Designing a minibinder against a fungal oxidoreductase

The target is an NADP-dependent oxidoreductase domain-containing protein from Agaricomycotina, possibly just one domain of it.

Target sequence: MPIHISVTLNTGAEMPTIGLGTWKSAPGEVGQAVAFALKEAGYRHIDTAYAYRNEKEVGQGIKDSGIPRNEIFLTTKLPNTHHGAVQAALDESLANLGTDYLDLCKDASGKADKSLDWLNAWKQMEKIYETQRDKVKAIGISNFSVEFLERLLKEAKVVPAVNQIELHPQVPAQLLS

Starting binder sequence: SLEEYIRYIIYYGLYFSDQVTITIRYDGERTIIIARKNDDGEVIVTIRDQDGNEETYIYPKFN

Computed backbone of the complex, before any changes:
Amino acid sequence: MPIHISVTLNTGAEMPTIGLGTWKSAPGEVGQAVAFALKEAGYRHIDTAYAYRNEKEVGQGIKDSGIPRNEIFLTTKLPNTHHGAVQAALDESLANLGTDYLDLCKDASGKADKSLDWLNAWKQMEKIYETQRDKVKAIGISNFSVEFLERLLKEAKVVPAVNQIELHPQVPAQLLS
Amino acid sequence: SLEEYIRYIIYYGLYFSDQVTITIRYDGERTIIIARKNDDGEVIVTIRDQDGNEETYIYPKFN
Repeated sequence: MPIHISVTLNTGAEMPTIGLGTWKSAPGEVGQAVAFALKEAGYRHIDTAYAYRNEKEVGQGIKDSGIPRNEIFLTTKLPNTHHGAVQAALDESLANLGTDYLDLCKDASGKADKSLDWLNAWKQMEKIYETQRDKVKAIGISNFSVEFLERLLKEAKVVPAVNQIELHPQVPAQLLS
Repeated sequence: SLEEYIRYIIYYGLYFSDQVTITIRYDGERTIIIARKNDDGEVIVTIRDQDGNEETYIYPKFN
């Protein structure tokens, strides 16, 4: 019997904590992996990104699984940008994934330098979320350090629903102390 | 271990919110874990089983 663990986001939605990442490479491989994960392996969270350039194959895998779209938590990540490119990336991701909405859209700019640029990227995400709730059900961040998170929370109008941290062996110990 | 994973979710989640709610579904049963910080910074964890029985634990502000 598989164990299913989910967290309740600040939007009220349940997000399965274990998702299938789709960073893996070749066209044709990822679609089959997605379909298998959903249909046979019991996954209900697919975690992809615009930058992986495989979202069409991910979308086809979701269709091929036969699992209803509303039973799948679908996350993508949008690129860091300052000039309207976030909206274009969202539109392209929705089209390529073959869906009208994302359950979670993450800002991946937390790996970027400590400039004001990451705050401006977050403000673009906030605008999309506030004006396009039908297309983006939640917004979050990825790979934000504790220092960036604290600064973000002081400045943000929308509290991120998640922060997915790329774990370094030292970082978890520091955050837990 | 599962316990360590749950603690990790709680610890990081409380940076985003005053409350973290985790649902575990296994073998047709549902367990709900609700974590929050009190005014002293302690982490209060309530575990509710399928039948509605609750147990509450208090953890210091570490781990």

Every structure and outcome here is computed from modelled complexes, not measured.

1. Problem: Y5, in the binder's first helix, packs against the target's I5 and T17 and hydrogen-bonds to T17. What does Y5Q do? Solution: The modelled interface deteriorates, and the variant has no reliable pose. Glutamine can form hydrogen bonds but probably cannot replace the ring's packing surface. The starting design remains the baseline.

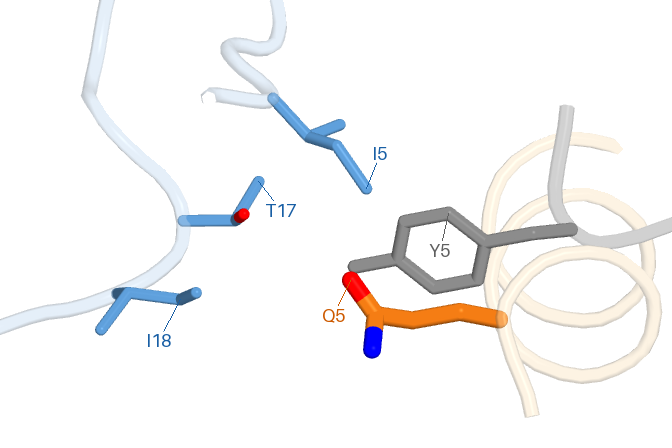
Y5Q near target I5, T17 and I18, with the old side chain gray, the new one orange and target residues blue. Throughout, dashed lines are the polar contacts of just the one model drawn; the text goes by what most predictions agree on, which may be fewer bonds.

2. Problem: The binder's helical Y11 makes no consistent target contact. How does Y11W fare? Solution: Predicted affinity is essentially unchanged, and the baseline stands. Tryptophan finds no steady partner either, so its larger ring seems to add little.

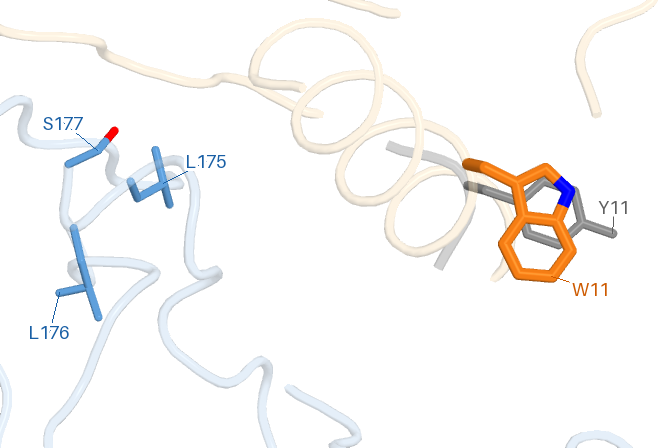
Y11W beside target L175, L176 and S177.

3. Problem: Y8, on the same binder helix, grazes the target's L167. What follows from Y8L? Solution: The predicted effect is neutral, and the substitution is not kept. Leucine makes the same marginal contact, suggesting that the ring matters little here.

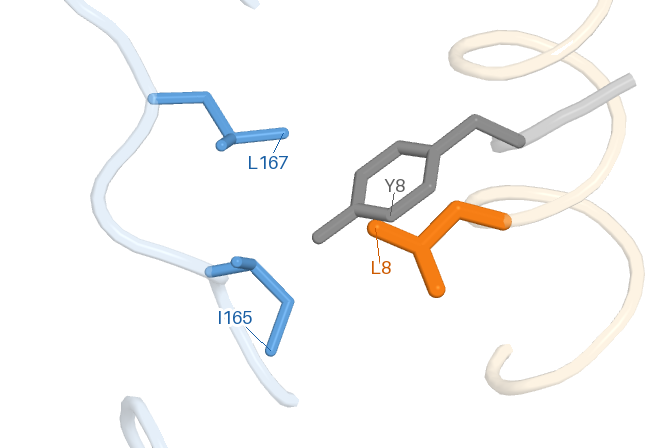
Y8L with target I165 and L167.

4. Problem: The binder's helical G13 and loop residues S17 and F62 all lack steady target contacts. What happens with G13N, S17H and F62H together? Solution: The modelled interface improves, and this variant becomes the baseline. The pose shifts, with N13 brushing the target's V7, H17 brushing its P160 and A161, and H62 remaining unengaged. Longer side chains at 13 and 17 may help fill the interface, but no single substitution can be credited.

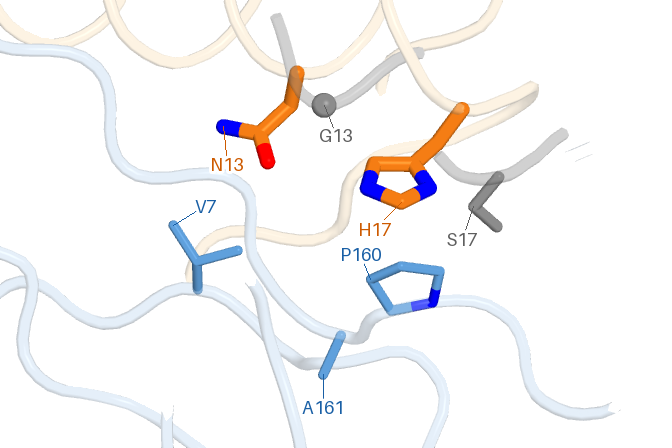
S17H and G13N with target V7, P160 and A161.

5. Problem: Binder Y5 now packs on the target's I5, T17 and I18, with hydrogen bonds to T17, including its backbone. What is the effect of Y5D? Solution: Predicted affinity decreases, so the baseline is retained. Aspartate holds no steady contact and is probably too short and too charged for this largely nonpolar patch.

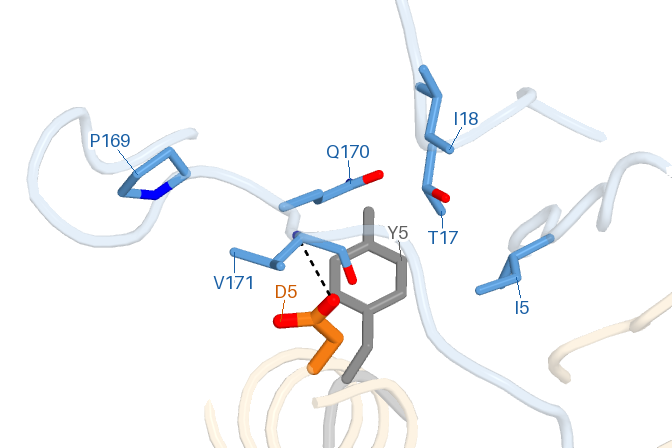
Y5D among target I5, T17, I18 and P169 to V171.

6. Problem: T21, in the binder's first strand, pairs with the target's T8 through a backbone hydrogen bond and also packs against it. How does T21W compare? Solution: It comes out behind in the prediction and is dropped. The backbone bond survives but the packing does not. Compact, β-branched threonine may suit the paired strands better than a bulky ring.

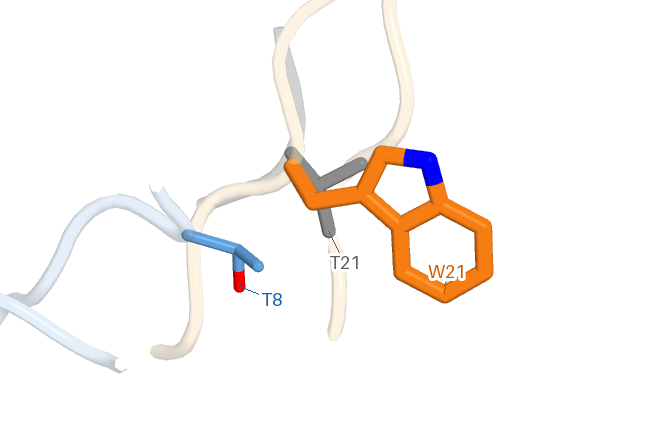
T21W opposite target T8.

7. Problem: The binder's helical F16 rests on the target's L149. What does F16K bring? Solution: The substitution is expected to reduce affinity sharply and is discarded. No dependable pose emerges, plausibly because a positive charge is costly to bury against a hydrophobic surface.

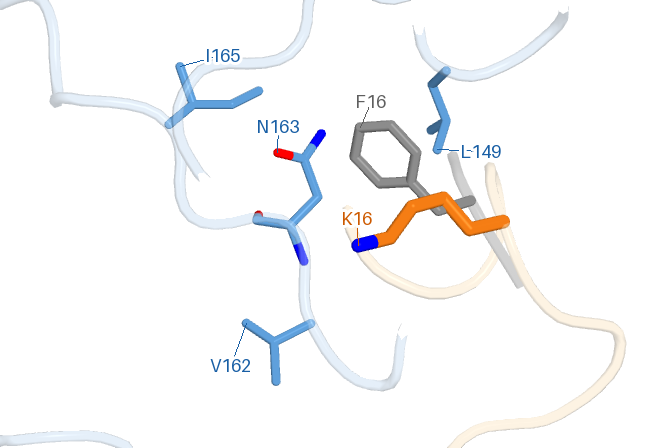
F16K with target L149, V162, N163 and I165.

8. Problem: In the binder's helix, L2 grazes the target's I3 and I5, Y5 packs on its I5, T17 and I18 and bonds to T17, and Y11 grazes its L175. How do L2I, Y5L and Y11V fare together? Solution: The predicted effect is negative, and none is kept. I2 packs on target I3 and I5, and V11 on L175 and L176, but L5 only skims I5 and T17. Losing the tyrosine may outweigh the gains, though the three effects cannot be separated.

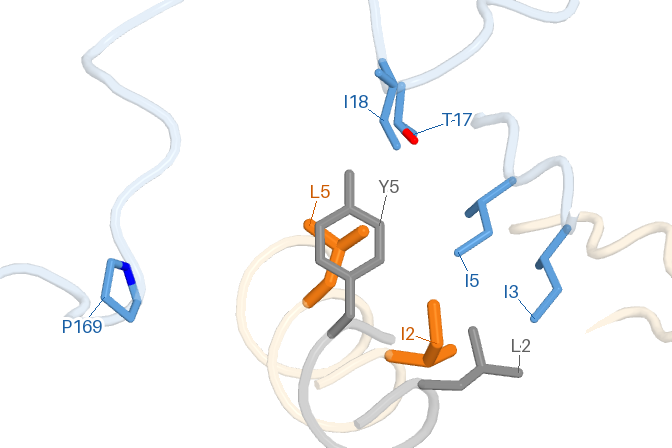
Y5L and L2I with target I3, I5, T17, I18 and P169.

9. Problem: What if Y5K replaces the binder tyrosine that lies against the target's I5, T17 and I18? Solution: The modelled interface deteriorates, leaving the baseline in place. Lysine makes only glancing contact with target I5 and I18 and no hydrogen bond to T17. A flexible chain appears to be a poor stand-in for a flat ring.

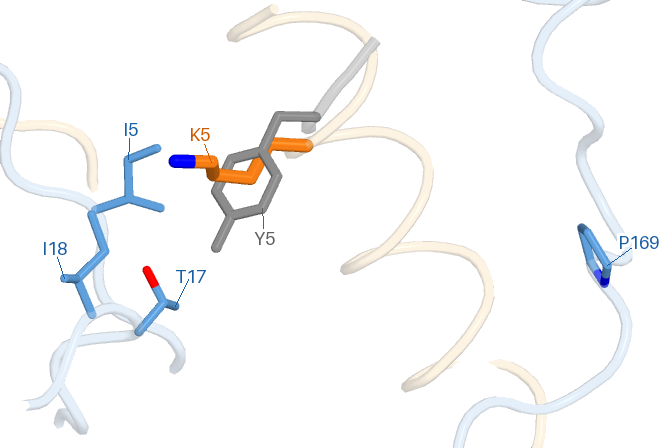
Y5K with target I5, T17, I18 and P169.

10. Problem: L2, near the start of the binder's helix, lightly touches the target's I3 and I5. What comes of L2N? Solution: The variant falls behind in the prediction, has no trustworthy pose and is set aside. Such light contacts hardly explain this, although asparagine is both less hydrophobic and less favorable in a helix than leucine.

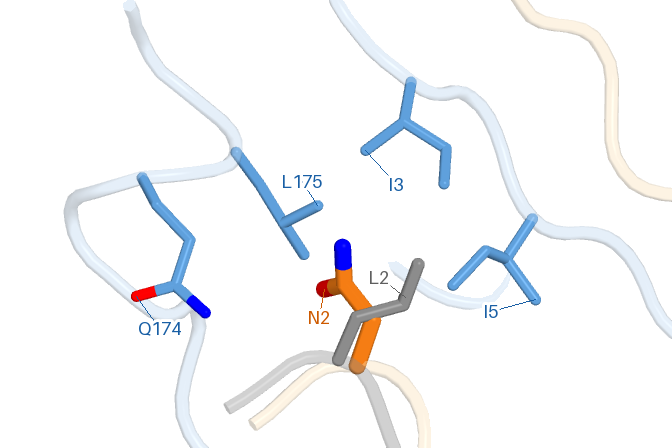
L2N near target I3, I5, Q174 and L175.

11. Problem: In the binder's helix, R7 hydrogen-bonds to the backbone of target A173 and packs on L175 and L176, while I10 grazes L176. Binder strand residue R25 shares a backbone bond with target H4 and a salt bridge with E14. What do R7F, I10Y and R25N do together? Solution: Predicted affinity decreases, and the baseline holds. The pose shifts, F7 and Y10 have no steady contacts, and N25 keeps only the backbone bond. Losing either arginine's interactions could contribute.

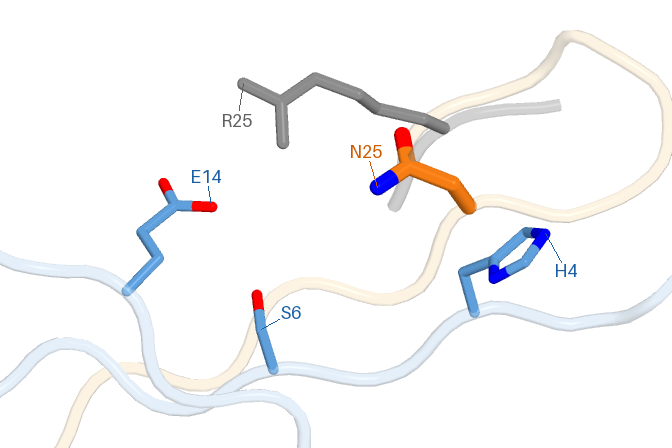
R25N with target H4, S6 and E14.

12. Problem: Binder Y5 offers both a ring and a hydroxyl to the target's patch of I5, T17 and I18. How does Y5R compare? Solution: The predicted effect is negative, so tyrosine stays. Arginine packs only on target I18. Taken together, the variants here suggest that the site favors aromatic packing combined with a hydrogen bond to T17.

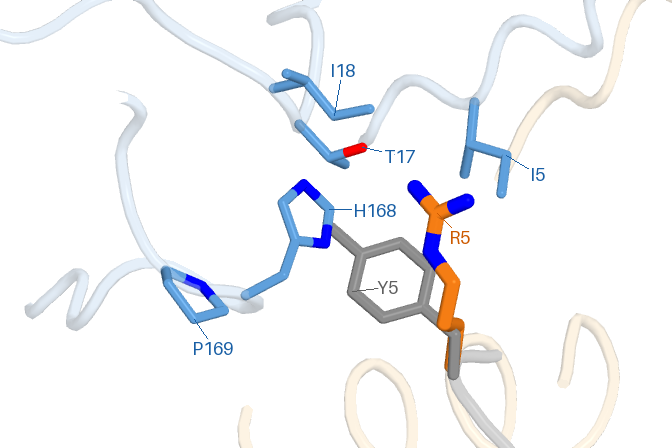
Y5R with target I5, T17, I18, H168 and P169.

13. Problem: The binder's F16 packs against target L149. What results from F16I? Solution: The substitution is expected to enhance affinity and joins the baseline. I16 packs on target L149, V162 and N163, while neighboring binder H17 gains packing on target N10 and a hydrogen bond to the P160 backbone. Isoleucine keeps the nonpolar character that lysine lacked, and its smaller, branched shape probably seats better than the ring.

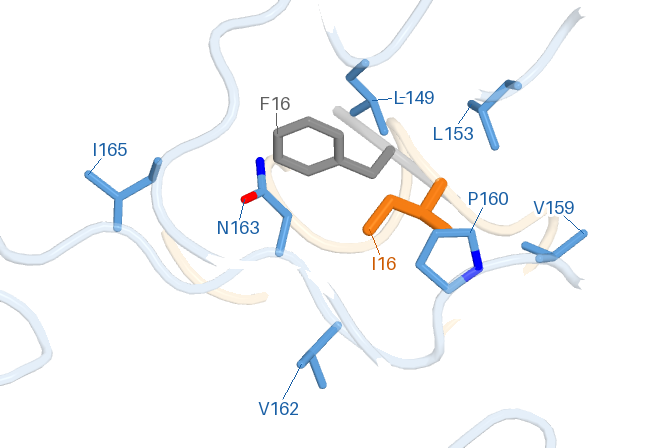
F16I among target L149, L153, V159, P160, V162, N163 and I165.

14. Problem: Y26, in the binder's first strand, packs on the target's I3. What does Y26E do? Solution: The modelled interface deteriorates badly, and the baseline is unchanged. Glutamate merely brushes target P2 and I3, and a carboxylate is probably ill suited to covering this hydrophobic stretch.

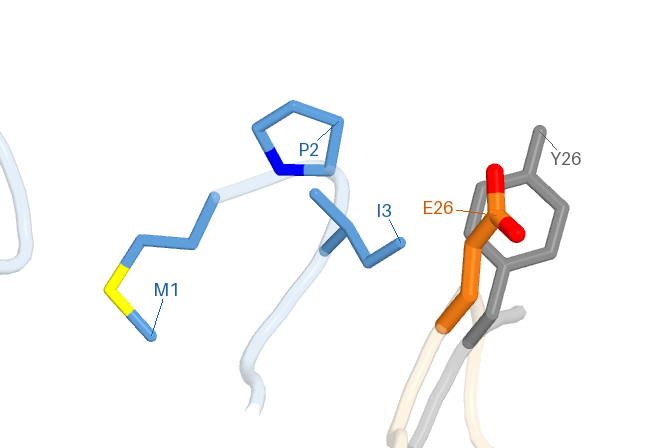
Y26E beside target M1, P2 and I3.

15. Problem: Binder R25 pairs with the backbone of target H4 and forms a salt bridge to E14. How does R25N fare alone? Solution: It comes out far behind in the prediction and is not adopted. The backbone bond persists, but the salt bridge disappears, as does binder Y5's hydrogen bond to target T17. The charge pair probably helps hold the binder in position.

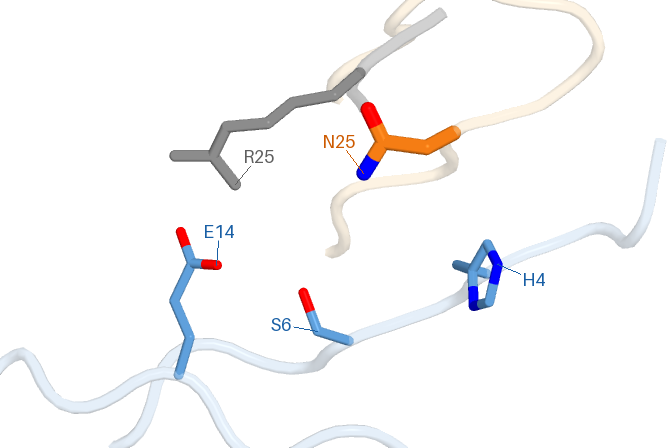
R25N on its own, with target H4, S6 and E14.

16. Problem: The binder's helical Y12 packs on target I165. In the binder's strand, T21 pairs with and packs on target T8, and I22 grazes target I5, S6 and V7. What follows from Y12W, T21M and I22Y? Solution: Predicted affinity decreases steeply, no reliable pose is found, and all three are dropped. Each adds bulk, so crowding is plausible, but the responsible substitution cannot be identified.

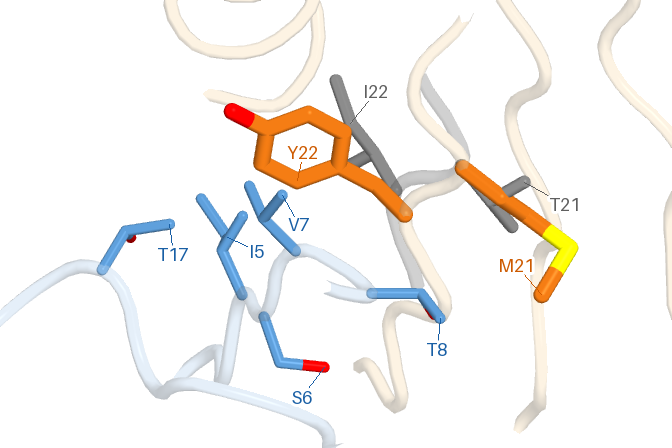
T21M and I22Y, laid onto the earlier design's pose, with target I5, S6, V7, T8 and T17.

17. Problem: What happens when R25E replaces the binder arginine that contacts the target's H4 backbone and E14? Solution: The predicted effect is strongly negative, so arginine stays. Only the backbone bond to H4 remains. Glutamate may repel E14, but neutral asparagine is also very costly, which points to the missing salt bridge as the shared cause.

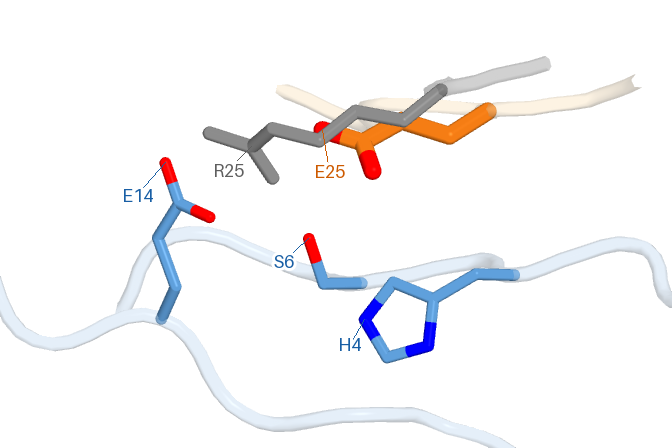
R25E with target H4, S6 and E14.

18. Problem: Binder L2 and Y26 both pack on target I3, and the binder's helical Y15 packs on target V146 and L149. How do L2Y, Y15A and Y26W fare together? Solution: The modelled interface deteriorates, and the baseline stands. Y2 packs on target I3 and I5 and W26 on I3, while A15 only skims L149 and L153. Alanine may be too small, though either larger ring could also be responsible.

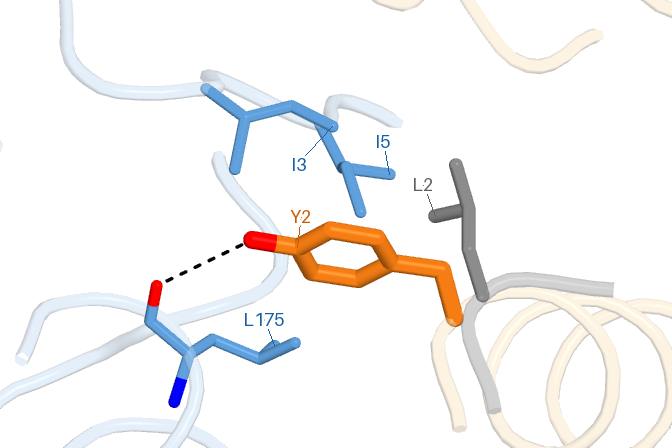
L2Y with target I3, I5 and L175.

19. Problem: Binder Y15 lies against V146 and L149 on a target helix. What is the effect of Y15L? Solution: Predicted affinity increases, and the variant becomes the baseline. L15 lightly touches target V146, L149 and L153, and binder Y5 gains packing on target P172, while binder L2 and I24 lose theirs on target I3. These contacts do not clearly explain the gain, though leucine suits both a helix and nonpolar neighbors.

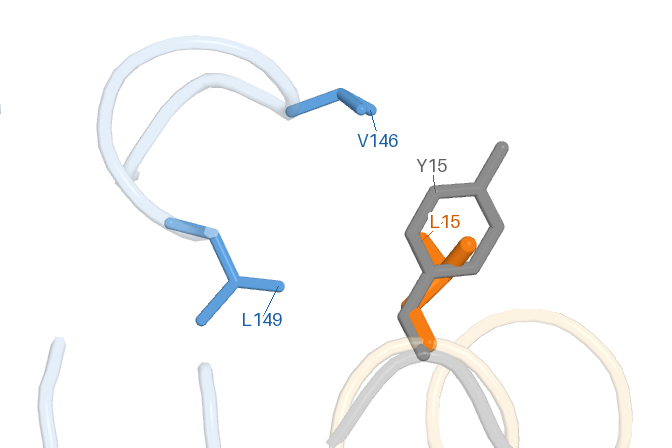
Y15L with target V146 and L149.

The best design carries G13N, Y15L, F16I, S17H and F62H. It comes out far ahead of the start in the prediction, with a confidently modelled interface.

Final binder sequence: SLEEYIRYIIYYNLLIHDQVTITIRYDGERTIIIARKNDDGEVIVTIRDQDGNEETYIYPKHN

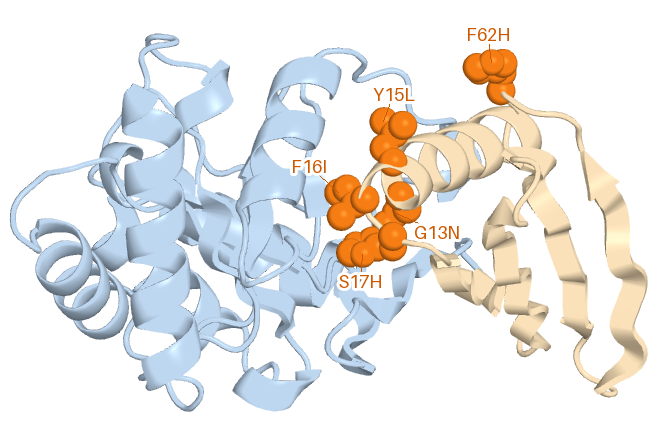
The final complex, with the target pale blue, the binder pale orange and side chains that differ from the start as orange spheres.

Against this target, the predictions favor a binder that pairs a strand with the target's own and lays a largely hydrophobic helix alongside. Binder T21, T23 and R25 make backbone bonds to target T8, S6 and H4. The preferred side chains are compact threonine at 21, arginine at 25 to reach target E14, and a hydrophobic ring at 26 to cover target M1 and I3.

In the helix, the predictions favor tyrosine at 5, packing on target I5, T17, P172 and L175 and hydrogen-bonding to T17, with leucine at 15 and isoleucine at 16 near target L149. Binder I6 and I24 add packing on target I5, I9 on T17, and Y12 on I165. Loop residue H17 bonds to the target backbone at P160 and A161, though its contribution is never isolated. Binder positions 8 and 11 each tolerate the one replacement tried alone.

The predictions disfavor giving up Y5 or R25, placing asparagine at 2, adding bulk at 21, and putting lysine at 16 or glutamate at 26, where the target is mostly nonpolar.